# Fitting a minibinder to a Polynucleobacter LprI domain

How does one small protein complement greasy patches, charged side chains and exposed backbone all at once? That is the problem posed by this site on the lysozyme inhibitor LprI N-terminal domain-containing protein from Polynucleobacter. The structures and binding effects here are a model's plausible guesses, and none has been measured.

Target: MFLIMISATALSSQTVLEQIKGGAESAQQQCFMKIHFDTIQYQDCIDELAERQMNSSPQKLGTYYFAYVGAMDAVRTGMYGSYNTAWYFLQRFRKIQRTLGIDDRSLCTTVPGNCDIRLSQIEQMRKMPQPAPIDTDGGTPKEKQTH

Starting 94-residue binder: SAAKRLSQLLYRGNKLSSAIVDLIAEIKEANSKTPSWWLKFEKKKLKIWKKMLIYLVKKIKKLIDNYSFSDKSIKSADKVLKKAEETLEMIENS

A model of the two together, with the target as the first chain:
């Protein structure tokens, strides 16, 4: 008996991760720059890309996961509306991730960077209210405060 | 309201400054296993975030020059501006 067959589970896992990485790279190449201008344009770009991918596919998982990573850049930098966009992508990649049975750490490795930080941010996002703005008061125009 | 505008600018300035510091560290930690497309992506992002921070500093300074805010609000703005300017220096030195 010869065993030149790679375990179906091991081969499927390697191929799935490569497809996830491909979806993430496609999202970066096609859509990432839009996040700097408009979170709606970014979301539309990602959804258009994702629509060309098979439902519950590893490519679509990678696309929505990178979309989340990119939206968290907008959250980290305080961009308007970014929490809603990050939440939108979180819900979508979590649904596909559960369907495919991909664990969090394996998914996190599909995009370079610190996985521990990313996993912590995902957990915190489900619980965290939007951060409060820094308190300020006043704002009377100086040229017209006194006559 | 100018108070709300200042609050939003200070929030963004503080967040962006911290994000830039982290990004500089991520770029410095790159090694032979870091994909070249990722490193190119991170360096491009740093250039964009630098421009955004310069813009935010300018807007904050303009707002506090044109409006009267409480001493507490001015102290908060000065803290954010100092952090942002130190961050911009870190970019130039990296």
């Amino acid at each position: 008996m010869f065993l030149i067959m790679i375990s179906a589970t091991a081969l499927s896992s390697q191929t799935v991760l490569e497809q996830i990485k491909g979806g993430a790279e496609s999202a970066q190449q096609q859509c990432f720059m839009k996040i700097h201008f408009d979170t709606i344009q970014y979301q539309d770009c990602i959804d258009e890309l994702a629509e060309r991918q098979m439902n519950s596919s590893p490519q679509k998982l990678g696309t929505y996961y990178f979309a989340y990573v990119g939206a968290m850049d907008a959250v980290r930098t305080g961009m308007y509306g970014s929490y809603n966009t990050a939440w939108y992508f979180l819900q979508r990649f979590r649904k596909i991730q559960r369907t495919l049975g991909i664990d969090d750490r394996s998914l996190c490795t599909t995009v370079p960077g610190n996985c521990d930080i990313r996993l912590s941010q995902i957990e915190q996002m489900r619980k965290m209210p939007q951060p409060a703005p820094i308190d300020t008061d006043g704002g009377t125009p100086k040229e017209k405060q006194t006559h | 309201s100018a108070a709300k505008r200042l609050s939003q600018l200070l929030y963004r300035g503080n967040k962006l400054s911290s994000a830039i510091v982290d990004l500089i560290a991520e770029i410095k930690e790159a090694n032979s296993k870091t994909p070249s497309w990722w490193l190119k992506f991170e360096k491009k992002k740093l250039k964009i975030w630098k421009k955004m921070l310069i813009y935010l500093v300018k807007k904050i300074k303009k707002l506090i020059d044109n409006y009267s805010f409480s001493d507490k609000s001015i102290k908060s703005a000065d803290k954010v501006l100092k952090k942002a300017e130190e961050t911009l220096e870190m970019i130039e030195n990296s």

Each variant is built on the reference, the best design so far, which is initially the starting binder. Residues belong to the binder unless marked as the target's.

## The helices and the strand

What do L16T and A19V in the first helix do alongside W49K in the second? Predicted binding is greatly reduced. L16, A19 and W49 originally cover target D73, R76 and T77, and the variant has no reliable pose. Losing nonpolar cover may be responsible, but the edits cannot be separated.

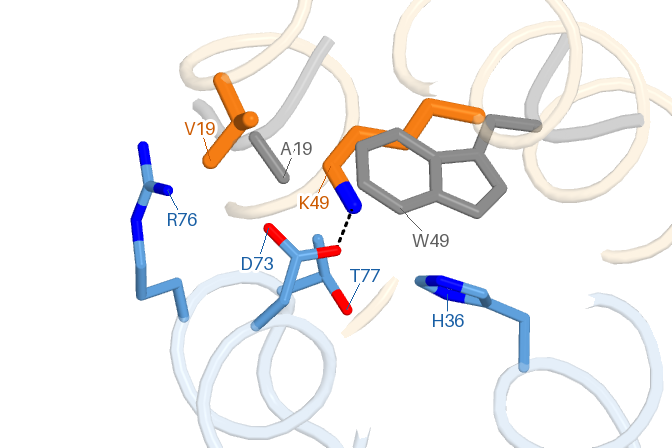
W49K and A19V near target H36, D73, R76 and T77, with old side chains gray, new ones orange and target residues blue. Throughout, dashed lines are the polar contacts of just the one model drawn; the description keeps to bonds found in a majority of the models.

How does Q8Y in the first helix fare with S68D in the strand? The variant ranks higher and becomes the reference. Y8 reaches target Y80, where glutamine had no lasting contact. D68 keeps the backbone hydrogen bonds to target G139 and T140 and adds contact with target K142, a plausible neighbor for an acid. R12 also gains a hydrogen bond to the backbone of target T77, and M52 meets target H36. Either edit could carry the gain.

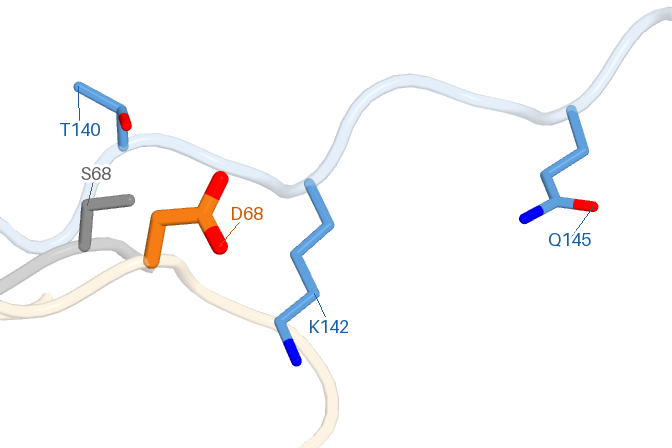
S68D beside target T140, K142 and Q145.

## The first helix

What about R12H with K15T? Predicted affinity is far lower. H12 hydrogen-bonds to the backbone of target G78 instead of T77, while T15 keeps only target T77 of the lysine's partners, giving up R76 and G78. Both replacements may be too short.

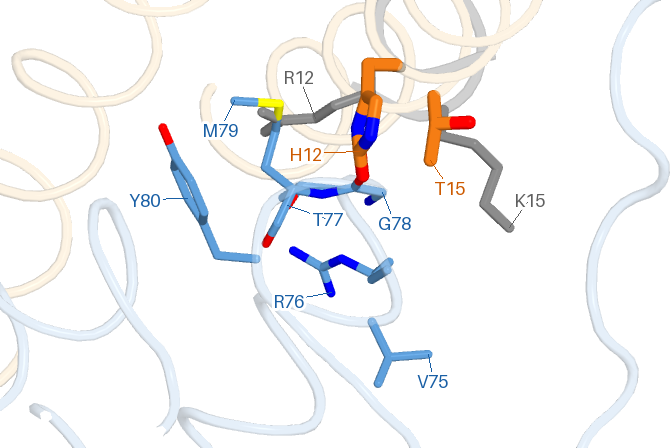
R12H and K15T along target V75 to Y80.

And R12L alone? The predicted loss is large, with no dependable pose. Arginine lies against target G78 and M79 and bonds to the backbone of T77. Leucine's side chain cannot donate a hydrogen bond, so arginine's long reach and polar tip probably matter.

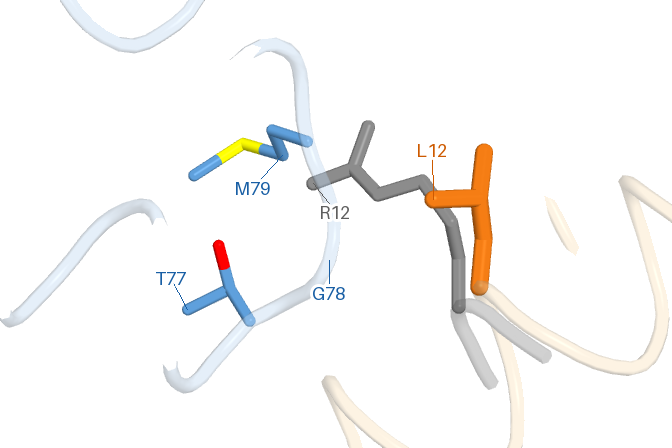
R12L beside target T77, G78 and M79.

What happens with K15E and E26F? The variant ranks much lower. E15 touches only target T77, and F26 gives up the salt bridge to target R76 without finding another partner. D22 picks up a bridge to that arginine, apparently too little compensation, and R12 loses its hydrogen bond.

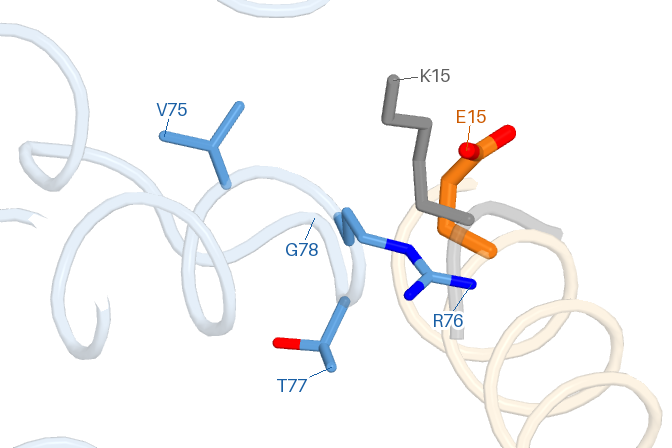
K15E beside target V75, R76, T77 and G78.

How do Y11V, the loop edit P35E and the third-helix edit S76W fare together? Predicted binding is about unchanged, so the reference stays. V11 loses the tyrosine's contacts with target G78, P131 and P133. E35 trades contact with target P112 for a salt bridge to target K21, though close to the like charge of target E25. W76 finds no stable partner. Gains and losses may cancel.

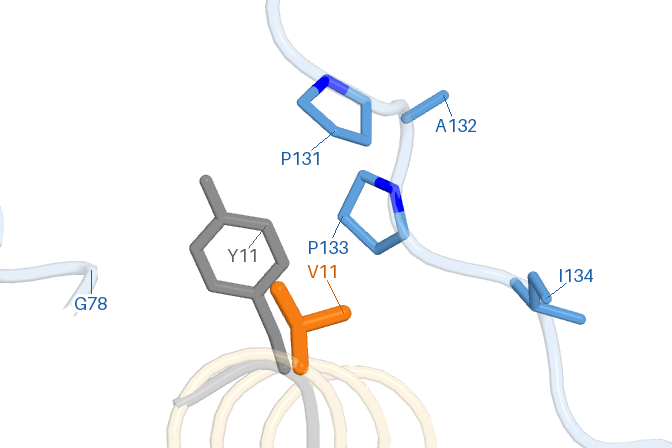
Y11V near target G78 and P131 to I134.

What follows from Y11I, D22E and L23I? Predicted binding is reduced. I11 also loses the ring's contacts, the longer E22 forms a salt bridge with target R76, and position 23 still only grazes that arginine. Since the previous variant tolerates losing Y11, these contacts do not fully explain the drop.

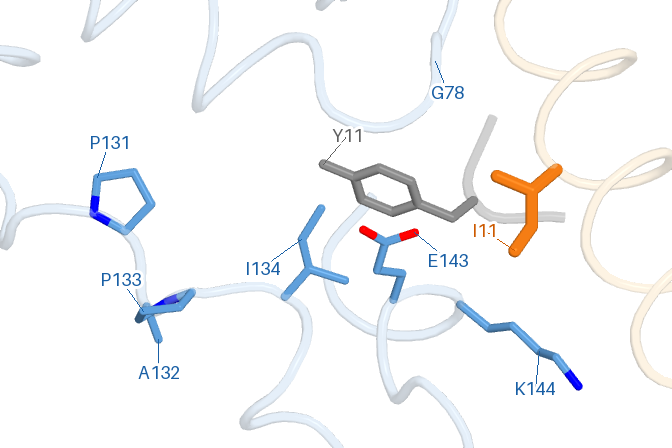
Y11I near target G78 and P131 to I134.

## The two long helices

What do W38K and I64F, both in the second helix, do? They bring a large predicted loss. K38 abandons the tryptophan's contacts with target V111 and P112, a nonpolar patch poorly suited to a charge. F64 retains the backbone hydrogen bond to target K142. Farther away, A19 and E26 lose target R76, and R12 switches its hydrogen bond from target T77 to H36.

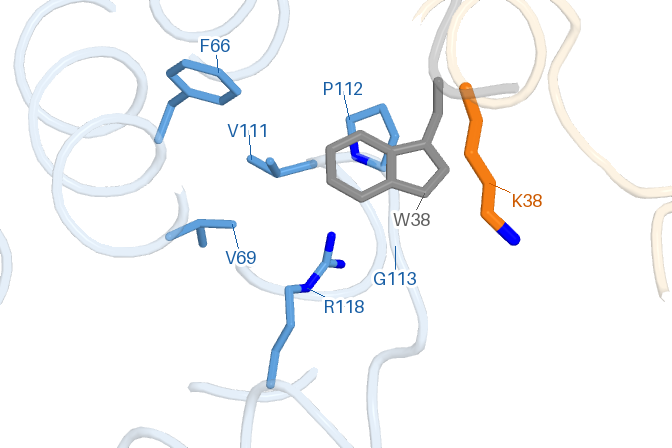
W38K near target F66, V69, V111 and P112.

How does the binder respond to R12F, A19K and N66Y? Predicted affinity falls steeply, and no pose is trustworthy. Phenylalanine cannot make R12's hydrogen bond, and K19 would put a positive charge beside target R76. N66 binds target K142 through its backbone, which tyrosine could in principle do too. The individual costs are unknown.

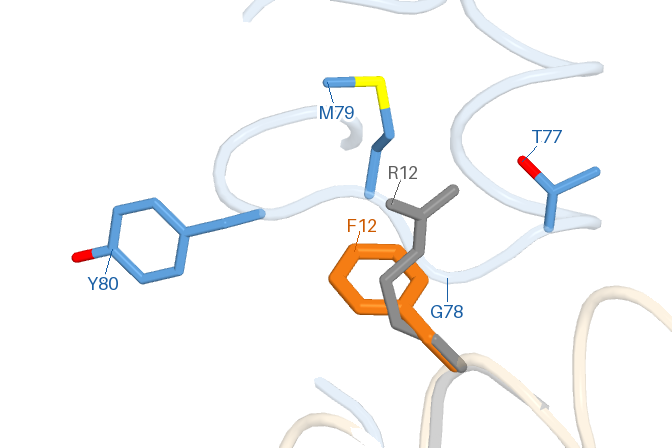
R12F near target T77 to Y80, with the variant laid onto the earlier design's pose.

What does W38M do by itself? It ranks far lower. Methionine still touches target P112 but loses V111, and R12's hydrogen bond disappears too. Taken with the lysine variant, this suggests that the patch needs tryptophan's broad, rigid ring, and that being nonpolar is not enough.

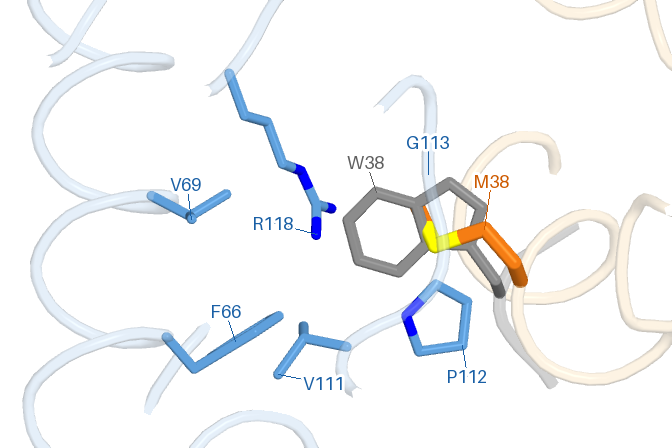
W38M near target F66, V69, V111 and P112.

And M52E, farther along the second helix? Predicted binding is improved, making this the new reference. Methionine rests against target H36, whereas glutamate has no persistent partner. Contact with target D137 passes from A3 to S70. These changes do not explain the gain, though glutamate may suit a partly exposed position in a lysine-rich helix.

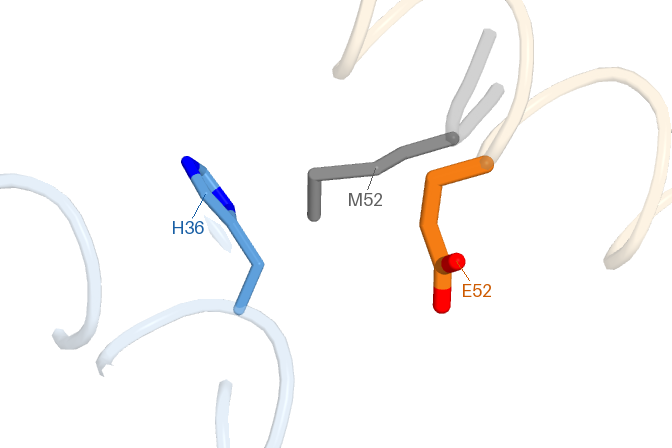
M52E beside target H36.

What comes of pairing R12N with W49H? Predicted binding is sharply reduced, and the model cannot place the binder reliably. Asparagine is polar but lacks arginine's reach toward target T77, and histidine offers less surface than tryptophan to target D73 and T77. Either could be costly.

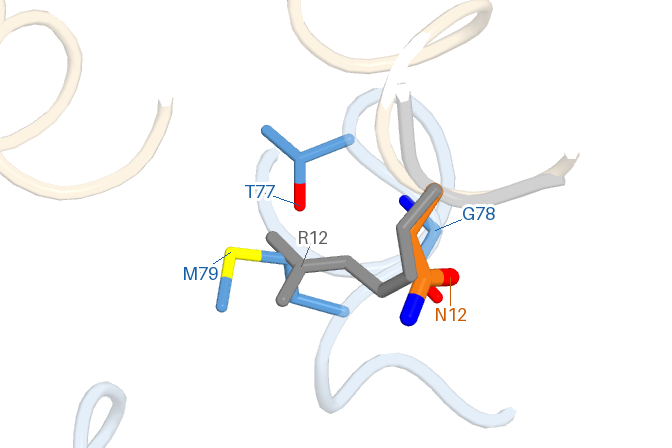
R12N beside target T77, G78 and M79.

## The helix faces and the strand region

What is the effect of F41L, I48V and F69M? The variant ranks about level, and the edits are not kept. L41 still meets target Q28, F32 and F66, and M69 still lies on target G138 and G139. V48 loses target M33 and only brushes H36, while W37 gains target K21 and A24. These positions seem to accept other nonpolar side chains.

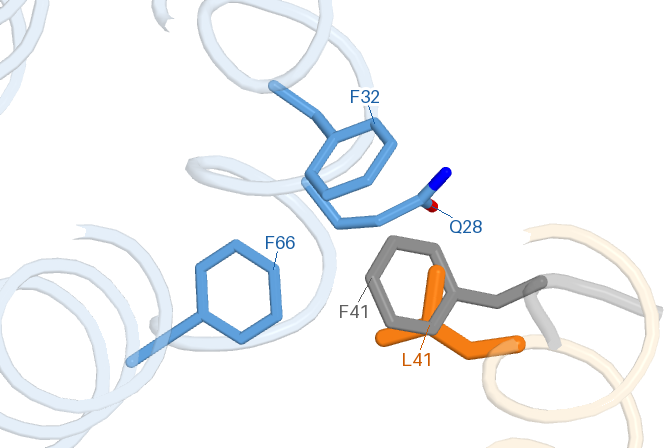
F41L against target Q28, F32 and F66.

How about A19G, L23A and S73G? There is a large predicted loss and no convincing pose. The first two edits trim side chains near target R76. The third removes a serine that touches target T136 and hydrogen-bonds to the backbone of D137. The new glycines may also loosen their helices.

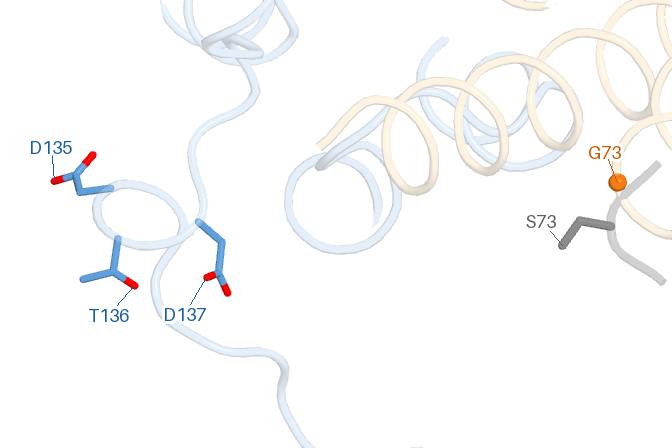
S73G beside target D135, T136 and D137.

Where do A19M and F69N lead? Predicted affinity is much lower. M19 touches target T77 as well as R76, but N69 leaves target G138 and G139. The pose shifts, and A2, A3 and L6 lose their hold on target G139 and T136. A small polar side chain may cover the glycines poorly, or the larger M19 may displace the helix.

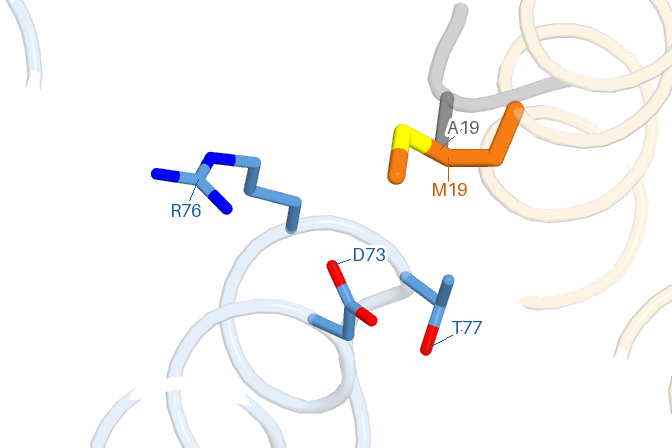
A19M near target D73, R76 and T77.

What do D22E, F69Y and D71E do together? The variant ranks higher and becomes the reference. E22 forms a salt bridge with target R76, which aspartate only grazes. Y69 keeps a ring over target G138 and G139, and position 71 still has no regular target contact. The bridge is a plausible contributor, but D22E also appears in a lower-ranking variant and is never tested alone.

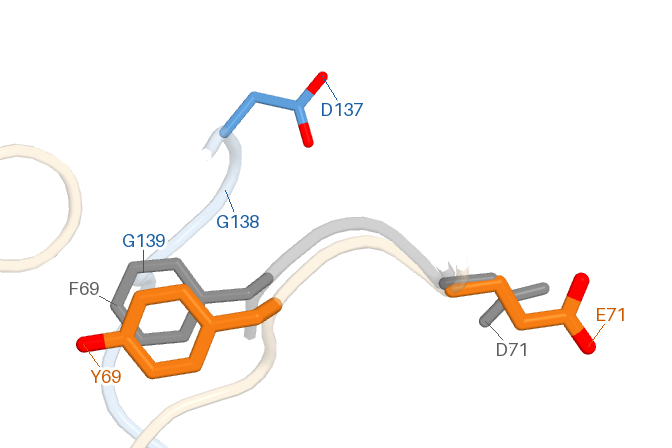
F69Y and D71E near target D137, G138 and G139.

## The whole interface

This last reference is the best design overall. It carries Q8Y, D22E, M52E, S68D, F69Y and D71E, ranks far above the start and has a confidently predicted interface.

Final binder: SAAKRLSYLLYRGNKLSSAIVELIAEIKEANSKTPSWWLKFEKKKLKIWKKELIYLVKKIKKLIDNYDYSEKSIKSADKVLKKAEETLEMIENS

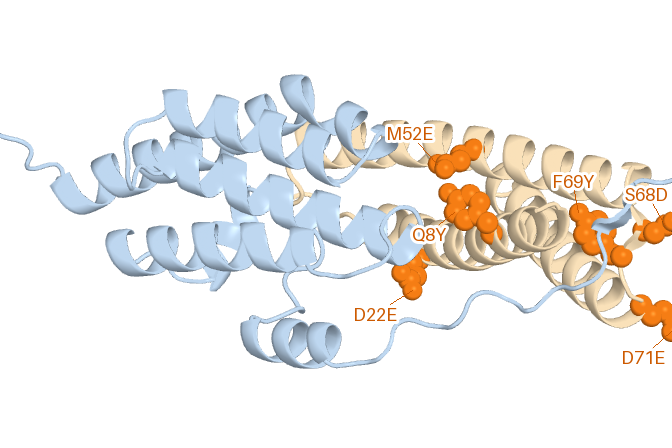
The final complex, with the target pale blue, the binder pale orange and side chains that differ from the start as orange spheres.

The predictions favor R12 reaching the backbone of target T77 and W38 covering target F66, V111 and P112. Single edits at each support this most directly.

Evidence from combined edits favors keeping long K15, nonpolar L16, small A19 and broad W49 around target D73 to G78, with acids at 22 and 26 facing target R76. Residues 64 to 70 hold target D137 to K142 largely through backbone hydrogen bonds, supported by S73. Position 69 appears to want a ring or sizable nonpolar side chain, position 41 accepts leucine or phenylalanine, and position 52 does better with glutamate than methionine.

The predictions argue against replacing R12 or W38, shortening or reversing the charge of K15, putting glycine into the contacting helices, and placing a small polar residue at 69.